Antibody variants against an HTH domain protein from Bacillaceae

The antibody in this series covers a polar surface of an HTH (helix-turn-helix) domain protein from Bacillaceae. The surface is built from short helices and their adjoining loops, and it displays several arginines alongside acidic side chains and exposed backbone. The binder is an Fv, made of a heavy and a light variable domain.

Target sequence: MMRTKMRQQREKLNLSQQKVADTAGLTRVNYSSIERGRTEPNIEQMIAIAKALKVTPDVNFFEDFCDVSYQNPEEVI

Starting antibody: VH: EVQLVQSGAEVKKPGASVKVSCKASGYTFTTFLMHWVRQAPGQGLEWIGYINPKNGRTTYRRKFQGRVTMTADTSTSTVYMELSSLRSEDTAVYYCARFSDDDTVAGIVYWGQGTLVTVSS VL: DVQVTQSPSSLSASVGDRVTITCRSSQSLREGDDHDALSWYLHKPGKAPQLLIYEATNRLSGVPDRFSGSGSGTDFTLTISSLQPEDFATYYCQQDKDSVYTFGQGTKVEIK

In silico complex, binder last:
Amino acid sequence: MMRTKMRQQREKLNLSQQKVADTAGLTRVNYSSIERGRTEPNIEQMIAIAKALKVTPDVNFFEDFCDVSYQNPEEVI
Amino acid sequence: EVQLVQSGAEVKKPGASVKVSCKASGYTFTTFLMHWVRQAPGQGLEWIGYINPKNGRTTYRRKFQGRVTMTADTSTSTVYMELSSLRSEDTAVYYCARFSDDDTVAGIVYWGQGTLVTVSS
Amino acid sequence: DVQVTQSPSSLSASVGDRVTITCRSSQSLREGDDHDALSWYLHKPGKAPQLLIYEATNRLSGVPDRFSGSGSGTDFTLTISSLQPEDFATYYCQQDKDSVYTFGQGTKVEIK
Repeated sequence: MMRTKMRQQREKLNLSQQKVADTAGLTRVNYSSIERGRTEPNIEQMIAIAKALKVTPDVNFFEDFCDVSYQNPEEVI
Repeated sequence: EVQLVQSGAEVKKPGASVKVSCKASGYTFTTFLMHWVRQAPGQGLEWIGYINPKNGRTTYRRKFQGRVTMTADTSTSTVYMELSSLRSEDTAVYYCARFSDDDTVAGIVYWGQGTLVTVSS
Repeated sequence: DVQVTQSPSSLSASVGDRVTITCRSSQSLREGDDHDALSWYLHKPGKAPQLLIYEATNRLSGVPDRFSGSGSGTDFTLTISSLQPEDFATYYCQQDKDSVYTFGQGTKVEIK
């Protein structure tokens, strides 16, 4: 599952994963794992990422989503 | 030390269901997805899906959608994979698996010992 | 529905040979300008699969430097620069673009 709000905000700011990771004090791979929903960020990581992405730390911002591209379109939220 | 310990081998008839468990230890159970992968005799590796133990959300390979159900019990740090409507081609060794905890590595490095599920008449 | 296809399905080689295995994806595995979502695994009978290469080119620590990954987009290569007796195994490429994981069919490498 993808953290879509996290990816959308990064893309809105025209930032690479590497640039966000550098600002947040994370490796690019760790940042990518969090953004792609492979791993759960801890509280320190969430605060650092939110700061790098210029948003208020919020559990809803880090909510993961199922990839709906392979599912019935009427089930898209 | 990360350990993934699976339930024992199962023998089932076609049309039955099987539920395999994977007990995790050595890490915070809710911080990583748990993957399931199988290998049928003479075949390659086949990814089945994963569960996020924190929220119970799952993603399944399309071919298993409707036949597979994964659940997690955070009180016992155990993930379950249930496969229903079994057929002979479901005979395989089933593995639970987890990504590296190295924050520079993007890949699966921890594997359970495997559970042989045999489907025969 | 991203598919990955390996070539060859099997090969025989002598100790010391350079071995090349290719993996082709039905769609680009590139994630922005940052990385390619492709890994290489080694699998021996009776053992768990072993990660060799992640994100197309990054060798996992502890993996001998005779193993290297290259390529981007849709075409990827695993190279063993000098085959050793312990490299007899089946090799799999694996993609995880869009959080759906797919293994290639495998390439069996036989030493002889």

Nothing here is measured in a laboratory: the structures are predicted, and every effect is judged by computation. Antibody residues carry the prefix H: or L: for the heavy or light chain, while target residues have no prefix. Numbering runs sequentially along each chain and follows no antibody scheme.

In the starting model, the heavy chain meets the target's loop from Arg38 to Glu40, together with Met1, Thr27, Asn30, Glu63 and Asp64. The light chain lies against Gln17, Gln18, Arg28, Arg36 and Arg38. Each design is made from, and compared with, the best one so far, called the current lead. At first this is the starting antibody.

1. With asparagine in place of H:Thr59, predicted engagement with the target remains steady. The threonine, in CDR-H2, only grazes Met1, and the asparagine makes no lasting contact. Nearby, H:Arg57 loses its salt bridge to Glu63, which suggests that this ion pair contributes little. The edit is not carried forward.

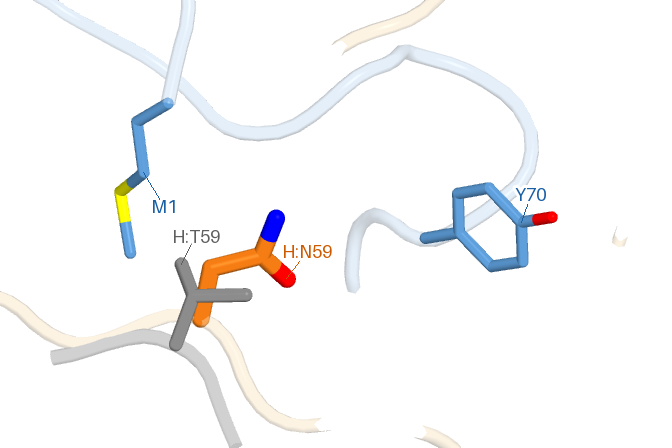
Asparagine in place of H:Thr59, near Met1 and Tyr70, with the old side chain in gray, the new one in orange and target residues in blue. Here and below, any dashes link polar atoms that lie close in one sampled model; the discussion ignores those that don't recur across predictions.

2. If methionine is introduced in place of H:Thr59 and valine in place of H:Thr104, binding is expected to stay about the same. The long, flexible methionine reaches Cys66 and Tyr70 and rests against them. In CDR-H3, the valine skims Thr27 and Val29 just as the similarly shaped threonine does. The added nonpolar contact brings no evident gain in this pairing, and neither edit is kept.

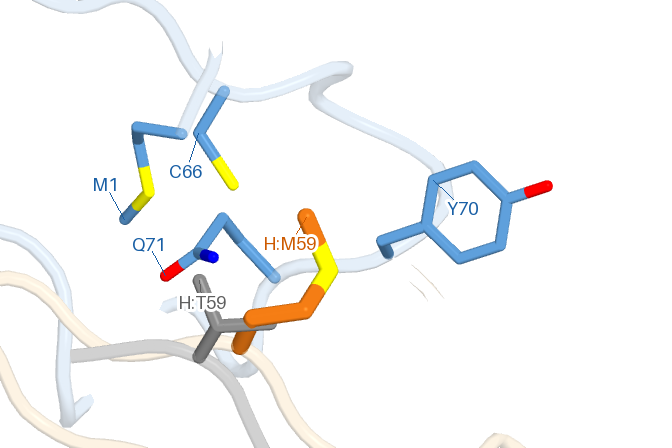
Methionine in place of H:Thr59, shown with Met1, Cys66, Tyr70 and Gln71.

3. After glutamate is put in place of H:Asp103, the computed affinity is about the same. Either residue at this CDR-H3 position lies against Asn30 and uses its backbone to hydrogen bond with Thr27 and the backbone of Asn30. Such bonds need no particular side chain, which probably explains why the extra methylene group is tolerated. A salt bridge also appears between L:Asp98 and Arg7, without clear benefit. The current lead stands.

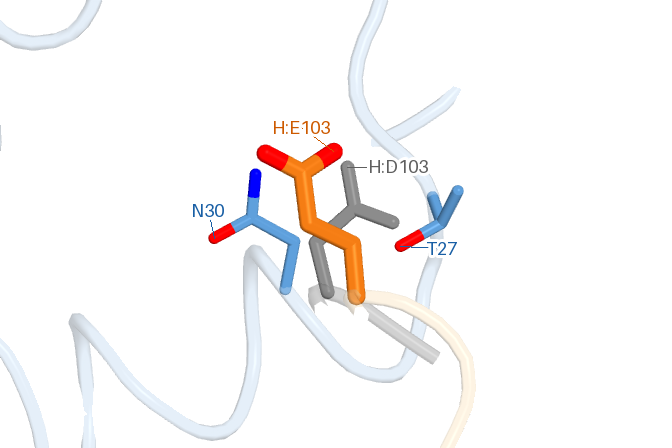
Glutamate in place of H:Asp103, beside Thr27 and Asn30.

4. Following the introduction of valine in place of H:Tyr50 and leucine in place of H:Asp103, the target is predicted to be bound far worse than by the current lead. The complex cannot be modelled reliably, so the new contacts are unknown. Valine has no hydroxyl to reproduce the hydrogen bond from the CDR-H2 tyrosine to the backbone of Met1, and leucine would set a hydrophobic group beside polar Thr27 and Asn30. Either edit, or the two together, could be responsible. Both are dropped.

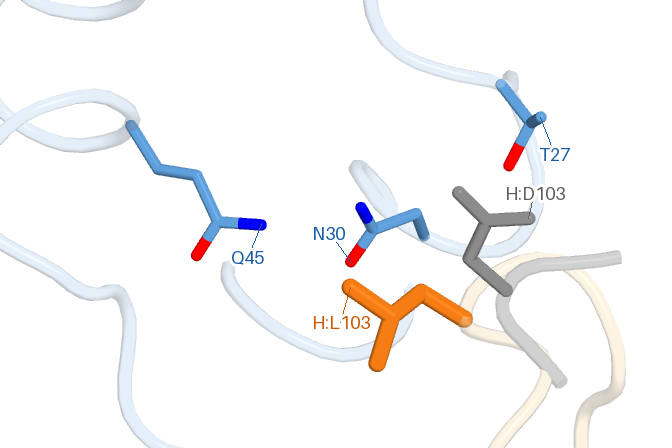
Leucine in place of H:Asp103, with the variant laid onto the earlier design's pose near Thr27, Asn30 and Gln45.

5. With serine in place of H:Thr31 and leucine in place of L:Tyr101, modelled engagement holds steady. The serine, in CDR-H1, preserves the backbone-to-backbone hydrogen bond with Glu40. The leucine, in CDR-L3, gives up only a faint contact with Arg38. Meanwhile H:Leu33 settles against Gly37 and forms a main-chain hydrogen bond with Arg38. These adjustments have little net effect, and the edits are set aside.

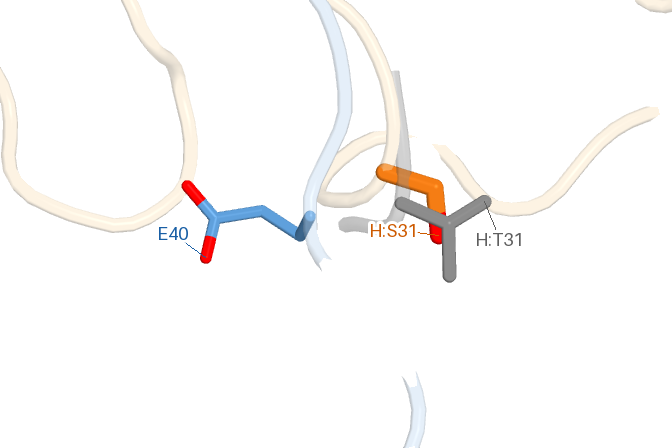
Serine in place of H:Thr31, next to Glu40.

6. If tyrosine is introduced in place of L:His35, binding is predicted to improve greatly. The histidine, in CDR-L1, lies against Arg28 and hydrogen bonds to it. Tyrosine keeps the packing but hydrogen bonds to Ser32 and Arg36 instead. Its greater length seems to suit this helix, since the ring can stay on one arginine while the hydroxyl reaches polar groups farther along. Elsewhere, H:Leu33 gains a main-chain hydrogen bond with Arg38, and L:Glu31 loses its salt bridge to Arg36. This design becomes the current lead.

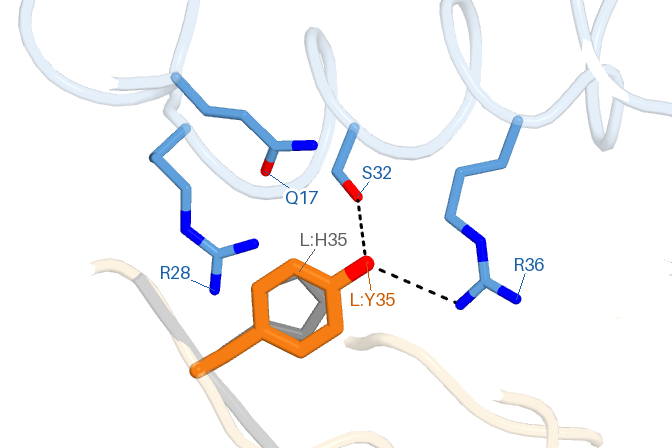
Tyrosine in place of L:His35, among Gln17, Arg28, Ser32 and Arg36.

7. After glycine is put in place of L:Asp96, the predicted affinity is lower. The aspartate, in CDR-L3, forms salt bridges with Arg36 and Arg38, and its backbone hydrogen bonds to Arg36. Glycine retains only a marginal contact with Arg36. The antibody shifts on the target, and the hydrogen bonds to Arg36 from L:Tyr35 and the backbone of L:Lys97 disappear too. The carboxylate probably holds the arginines where neighboring residues can also engage them. The aspartate stays.

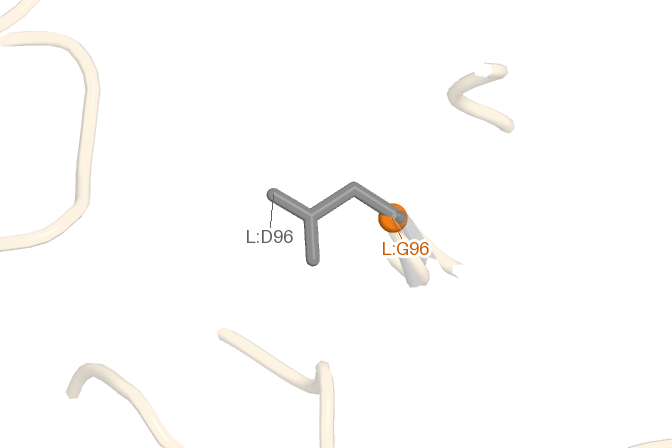
Glycine in place of L:Asp96, with the old binder laid onto the new pose and no target residue close enough to be drawn.

8. Following the introduction of threonine in place of H:Leu33, the target is expected to be bound better than by the current lead. Like leucine, threonine at this CDR-H1 position rests against Arg38 and pairs with it backbone to backbone. Its hydroxyl adds a hydrogen bond to the backbone of Arg38, which a hydrocarbon side chain cannot make. The gain plausibly comes from satisfying an exposed peptide group without sacrificing packing. The edit joins L:Tyr35 in the current lead.

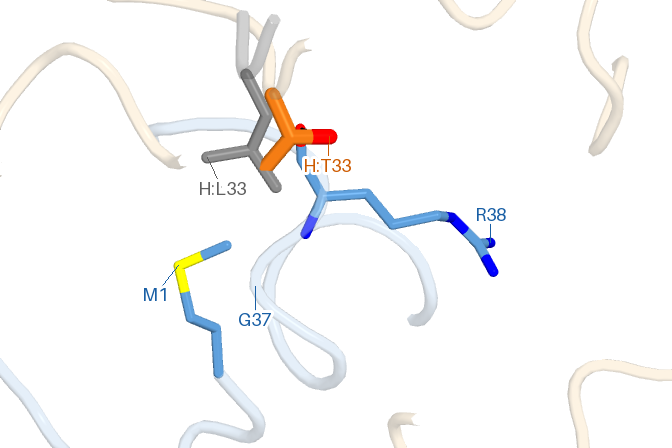
Threonine in place of H:Leu33, shown with Met1, Gly37 and Arg38.

9. With tryptophan in place of H:Ile51, predicted engagement with the target fades. Neither residue at this CDR-H2 position keeps a contact with the target, so direct contacts do not explain the result. The pose shifts, however, and the positive charge of L:Lys97 comes close to Arg7. One possibility is that the bulky indole disturbs the antibody's own packing beside H:Tyr50 and H:Asn52, which do touch the target. The isoleucine is retained.

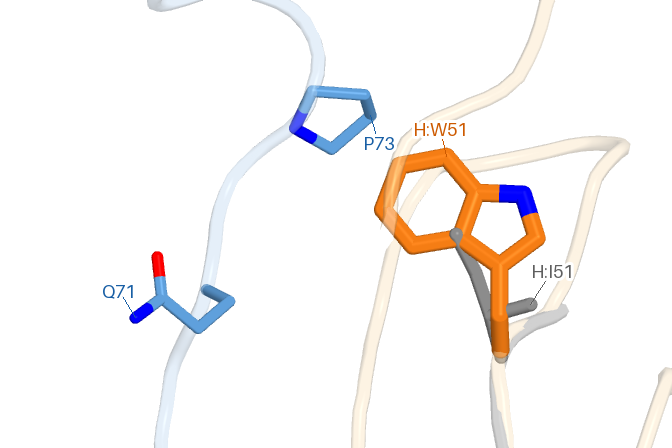
Tryptophan in place of H:Ile51, with the old binder laid onto the new pose and Gln71 and Pro73 drawn.

10. If glutamate is introduced in place of H:Asp103 and histidine in place of L:Asp98, binding is expected to improve. The glutamate keeps the backbone hydrogen bonds to Thr27 and Asn30, though it now packs only against Asn30. The histidine, in CDR-L3, keeps the backbone hydrogen bond to Arg36. Elsewhere, L:Glu31 gains a salt bridge with Arg10 while approaching the like charges of Glu11 and Glu35. These contacts offer no clear explanation. The glutamate alone is neutral in design 3, but that is an earlier background and the histidine is not tested alone, so the credit belongs to the pair. Both edits enter the current lead.

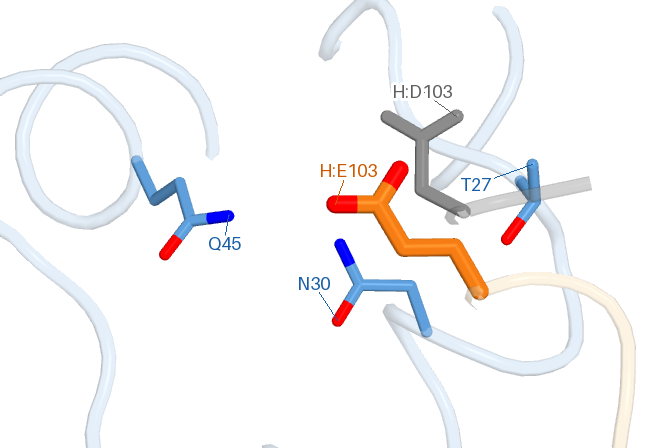
Glutamate in place of H:Asp103, near Thr27, Asn30 and Gln45.

11. After glutamate is put in place of L:Asp96, the computed affinity is lower. The backbone hydrogen bond to Arg36 survives, but the salt bridge to Arg38 does not. L:Glu31 also loses its pairing with Arg10 and its proximity to Glu11 and Glu35. Since the charge is unchanged, the likely fault is geometry, with the longer side chain misplacing the carboxylate. Together with design 7, this suggests a need for both the charge and the length of aspartate, which is kept.

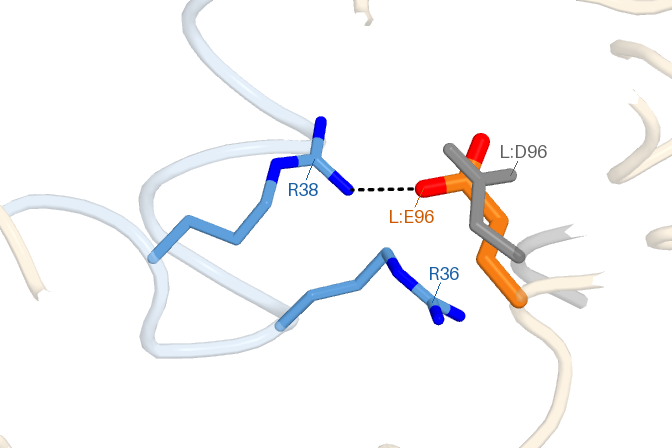
Glutamate in place of L:Asp96, beside Arg36 and Arg38.

12. Following the introduction of serine in place of L:Glu31, the target is predicted to be bound worse than by the current lead. This CDR-L1 glutamate forms salt bridges with Arg7 and Arg10, although it also lies near Glu11 and Glu35. The short, neutral serine makes no persistent contact. L:Tyr35 also loses its hydrogen bond to Ser32, and L:Lys97 is no longer close to Arg7. The glutamate's attraction to the arginines apparently outweighs the nearby repulsions, and it remains in the current lead.

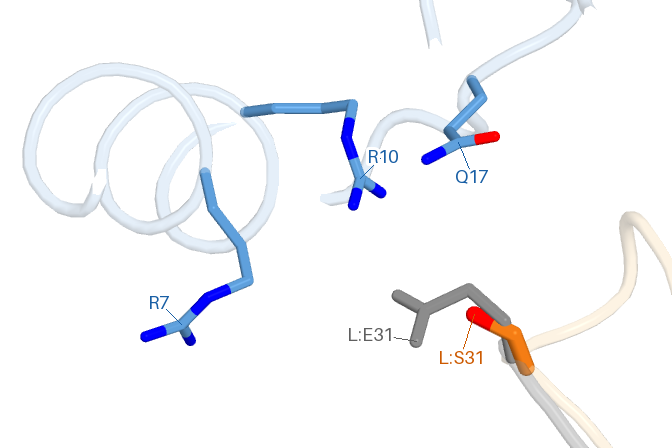
Serine in place of L:Glu31, shown with Arg7, Arg10 and Gln17.

13. With serine in place of H:Glu103, modelled engagement remains steady. Serine keeps the backbone hydrogen bond to Thr27 but gives up the packing and main-chain bond with Asn30. Neither a negative charge here nor the contact with Asn30 therefore seems essential in this background. The current lead keeps its glutamate.

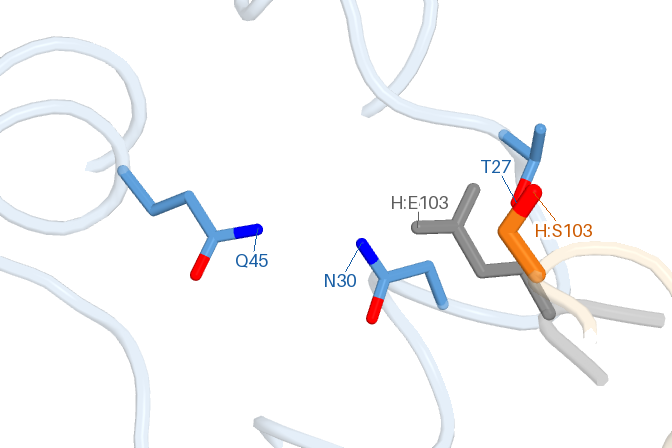
Serine in place of H:Glu103, near Thr27, Asn30 and Gln45.

14. If tyrosine is introduced in place of L:Lys97, binding is predicted to stay about the same. In CDR-L3, the tyrosine replaces a like-charge approach to Arg7 with a hydrogen bond, and it lies against Arg36 while preserving the backbone bond to it. L:Glu31 gains contact with Gln17 and a salt bridge to Arg36, and leaves the vicinity of Glu11. Against this, the hydrogen bond from L:Tyr35 to Ser32 gives way to simple packing, and L:Asp96 loses its backbone bond to Arg36. Gains and losses appear to cancel, and the edit is not adopted.

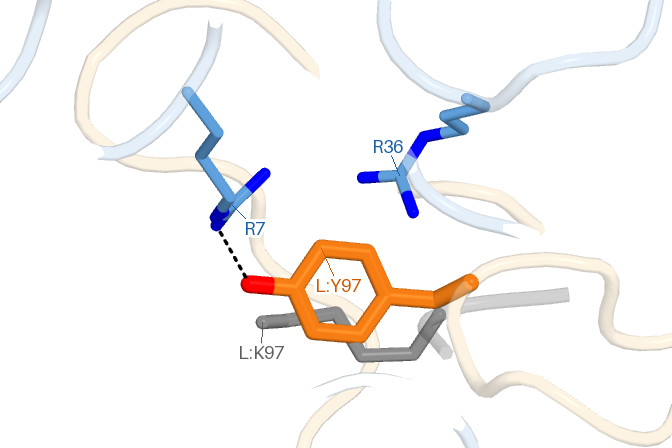
Tyrosine in place of L:Lys97, beside Arg7 and Arg36.

15. After phenylalanine is put in place of H:Thr58, the expected affinity is essentially unchanged. Both residues at this CDR-H2 position merely brush Met1 and Cys66. An aromatic ring generally helps when it has a surface to bury against, and here it seems to find none. The threonine stays.

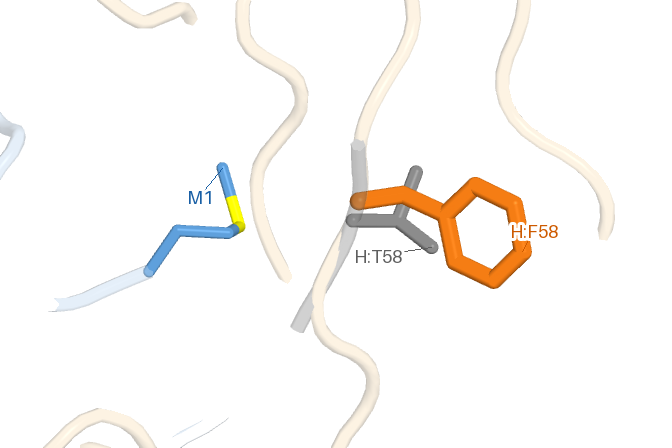
Phenylalanine in place of H:Thr58, near Met1.

16. Following the introduction of asparagine in place of L:Val100, the target is predicted to be bound about as well as by the current lead. Neither side chain at this CDR-L3 position makes a sustained contact. Elsewhere, H:Asn52 comes to rest against Met1, and L:Tyr35 loses its hydrogen bond to Ser32. As in design 14, that bond seems dispensable or readily offset. The edit is not kept.

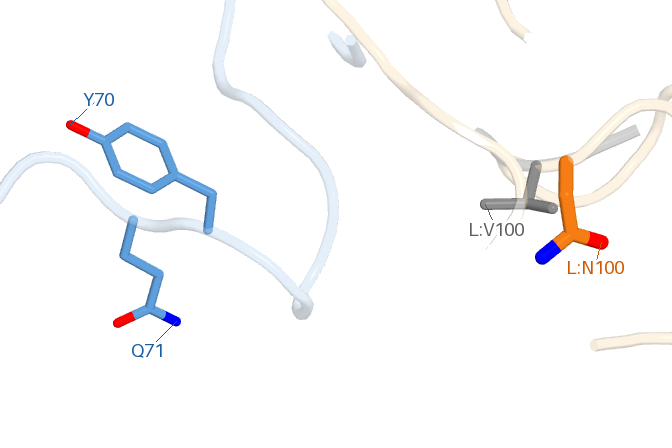
Asparagine in place of L:Val100, shown with Tyr70 and Gln71.

17. With phenylalanine in place of H:Arg57, computed engagement holds steady. In the current lead, this CDR-H2 arginine lies along Met1 and hydrogen bonds to the backbone of Asp64. Phenylalanine cannot make that bond, but it packs against Phe65 as well as Met1. A polar contact is apparently traded for a nonpolar one of similar worth, and the current lead is unchanged.

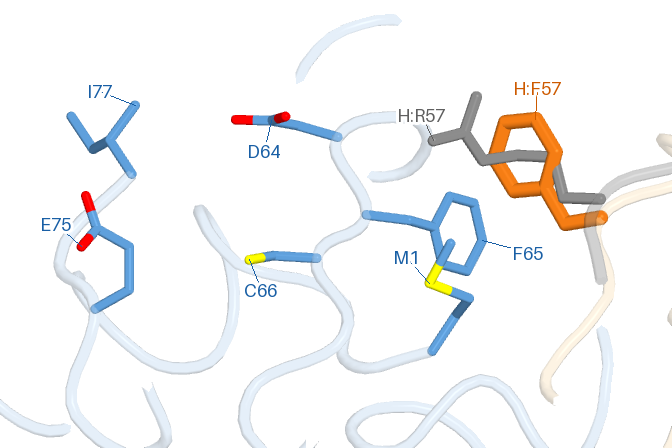
Phenylalanine in place of H:Arg57, with target residues including Met1, Asp64, Phe65 and Cys66.

18. If isoleucine is introduced in place of H:Thr31 and serine in place of H:Ala106, binding is expected to stay about the same. Isoleucine preserves the main-chain hydrogen bond with Glu40, as serine does in design 5. In CDR-H3, the alanine only skirts Val29 and Arg38, whereas the serine hydrogen bonds to Arg38. That bond may do little more than repay the cost of taking a hydroxyl out of water, though the paired edits leave this uncertain. Neither is carried forward.

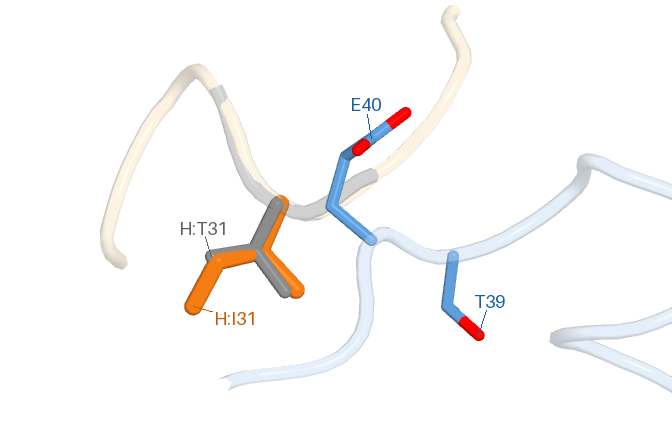
Isoleucine in place of H:Thr31, beside Thr39 and Glu40.

The best of the series is design 10, which is predicted to bind far better than the starting antibody and has a confidently modelled interface. It carries tyrosine in place of L:His35, threonine in place of H:Leu33, glutamate in place of H:Asp103 and histidine in place of L:Asp98.

Final antibody: VH: EVQLVQSGAEVKKPGASVKVSCKASGYTFTTFTMHWVRQAPGQGLEWIGYINPKNGRTTYRRKFQGRVTMTADTSTSTVYMELSSLRSEDTAVYYCARFSDDETVAGIVYWGQGTLVTVSS VL: DVQVTQSPSSLSASVGDRVTITCRSSQSLREGDDYDALSWYLHKPGKAPQLLIYEATNRLSGVPDRFSGSGSGTDFTLTISSLQPEDFATYYCQQDKHSVYTFGQGTKVEIK

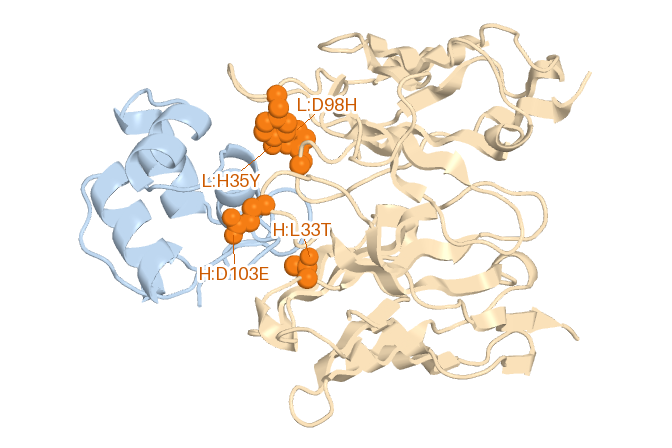
The whole final complex, with the target in pale blue, the binder in pale orange and the side chains that differ from the start as orange spheres.

Against this target, the predictions favor a binder that complements the arginines and the exposed loop backbone. On the light chain, that means a hydroxyl-bearing aromatic ring, L:Tyr35, spanning Arg28 and Arg36; a short acid, L:Asp96, paired with Arg38; and a longer acid, L:Glu31, reaching Arg7 and Arg10. On the heavy chain, it means a small hydroxyl side chain, H:Thr33, bonded to the backbone of Arg38. H:Glu103 and L:His98 are favored as a pair, although serine does about as well as that glutamate. Other contacts, such as L:Glu55 with Arg28, H:Lys54 with Glu40 and H:Phe99 with Arg38, appear in the starting and final models but are untested.

The predictions are tolerant at H:Thr31, which binds through its backbone, and from H:Arg57 to H:Thr59, where nonpolar replacements bring no gain. They disfavor removing or lengthening the side chain of L:Asp96, exchanging L:Glu31 for a small neutral residue, putting a bulky ring in place of H:Ile51 and, most strongly, replacing H:Tyr50 and H:Asp103 together with aliphatic residues.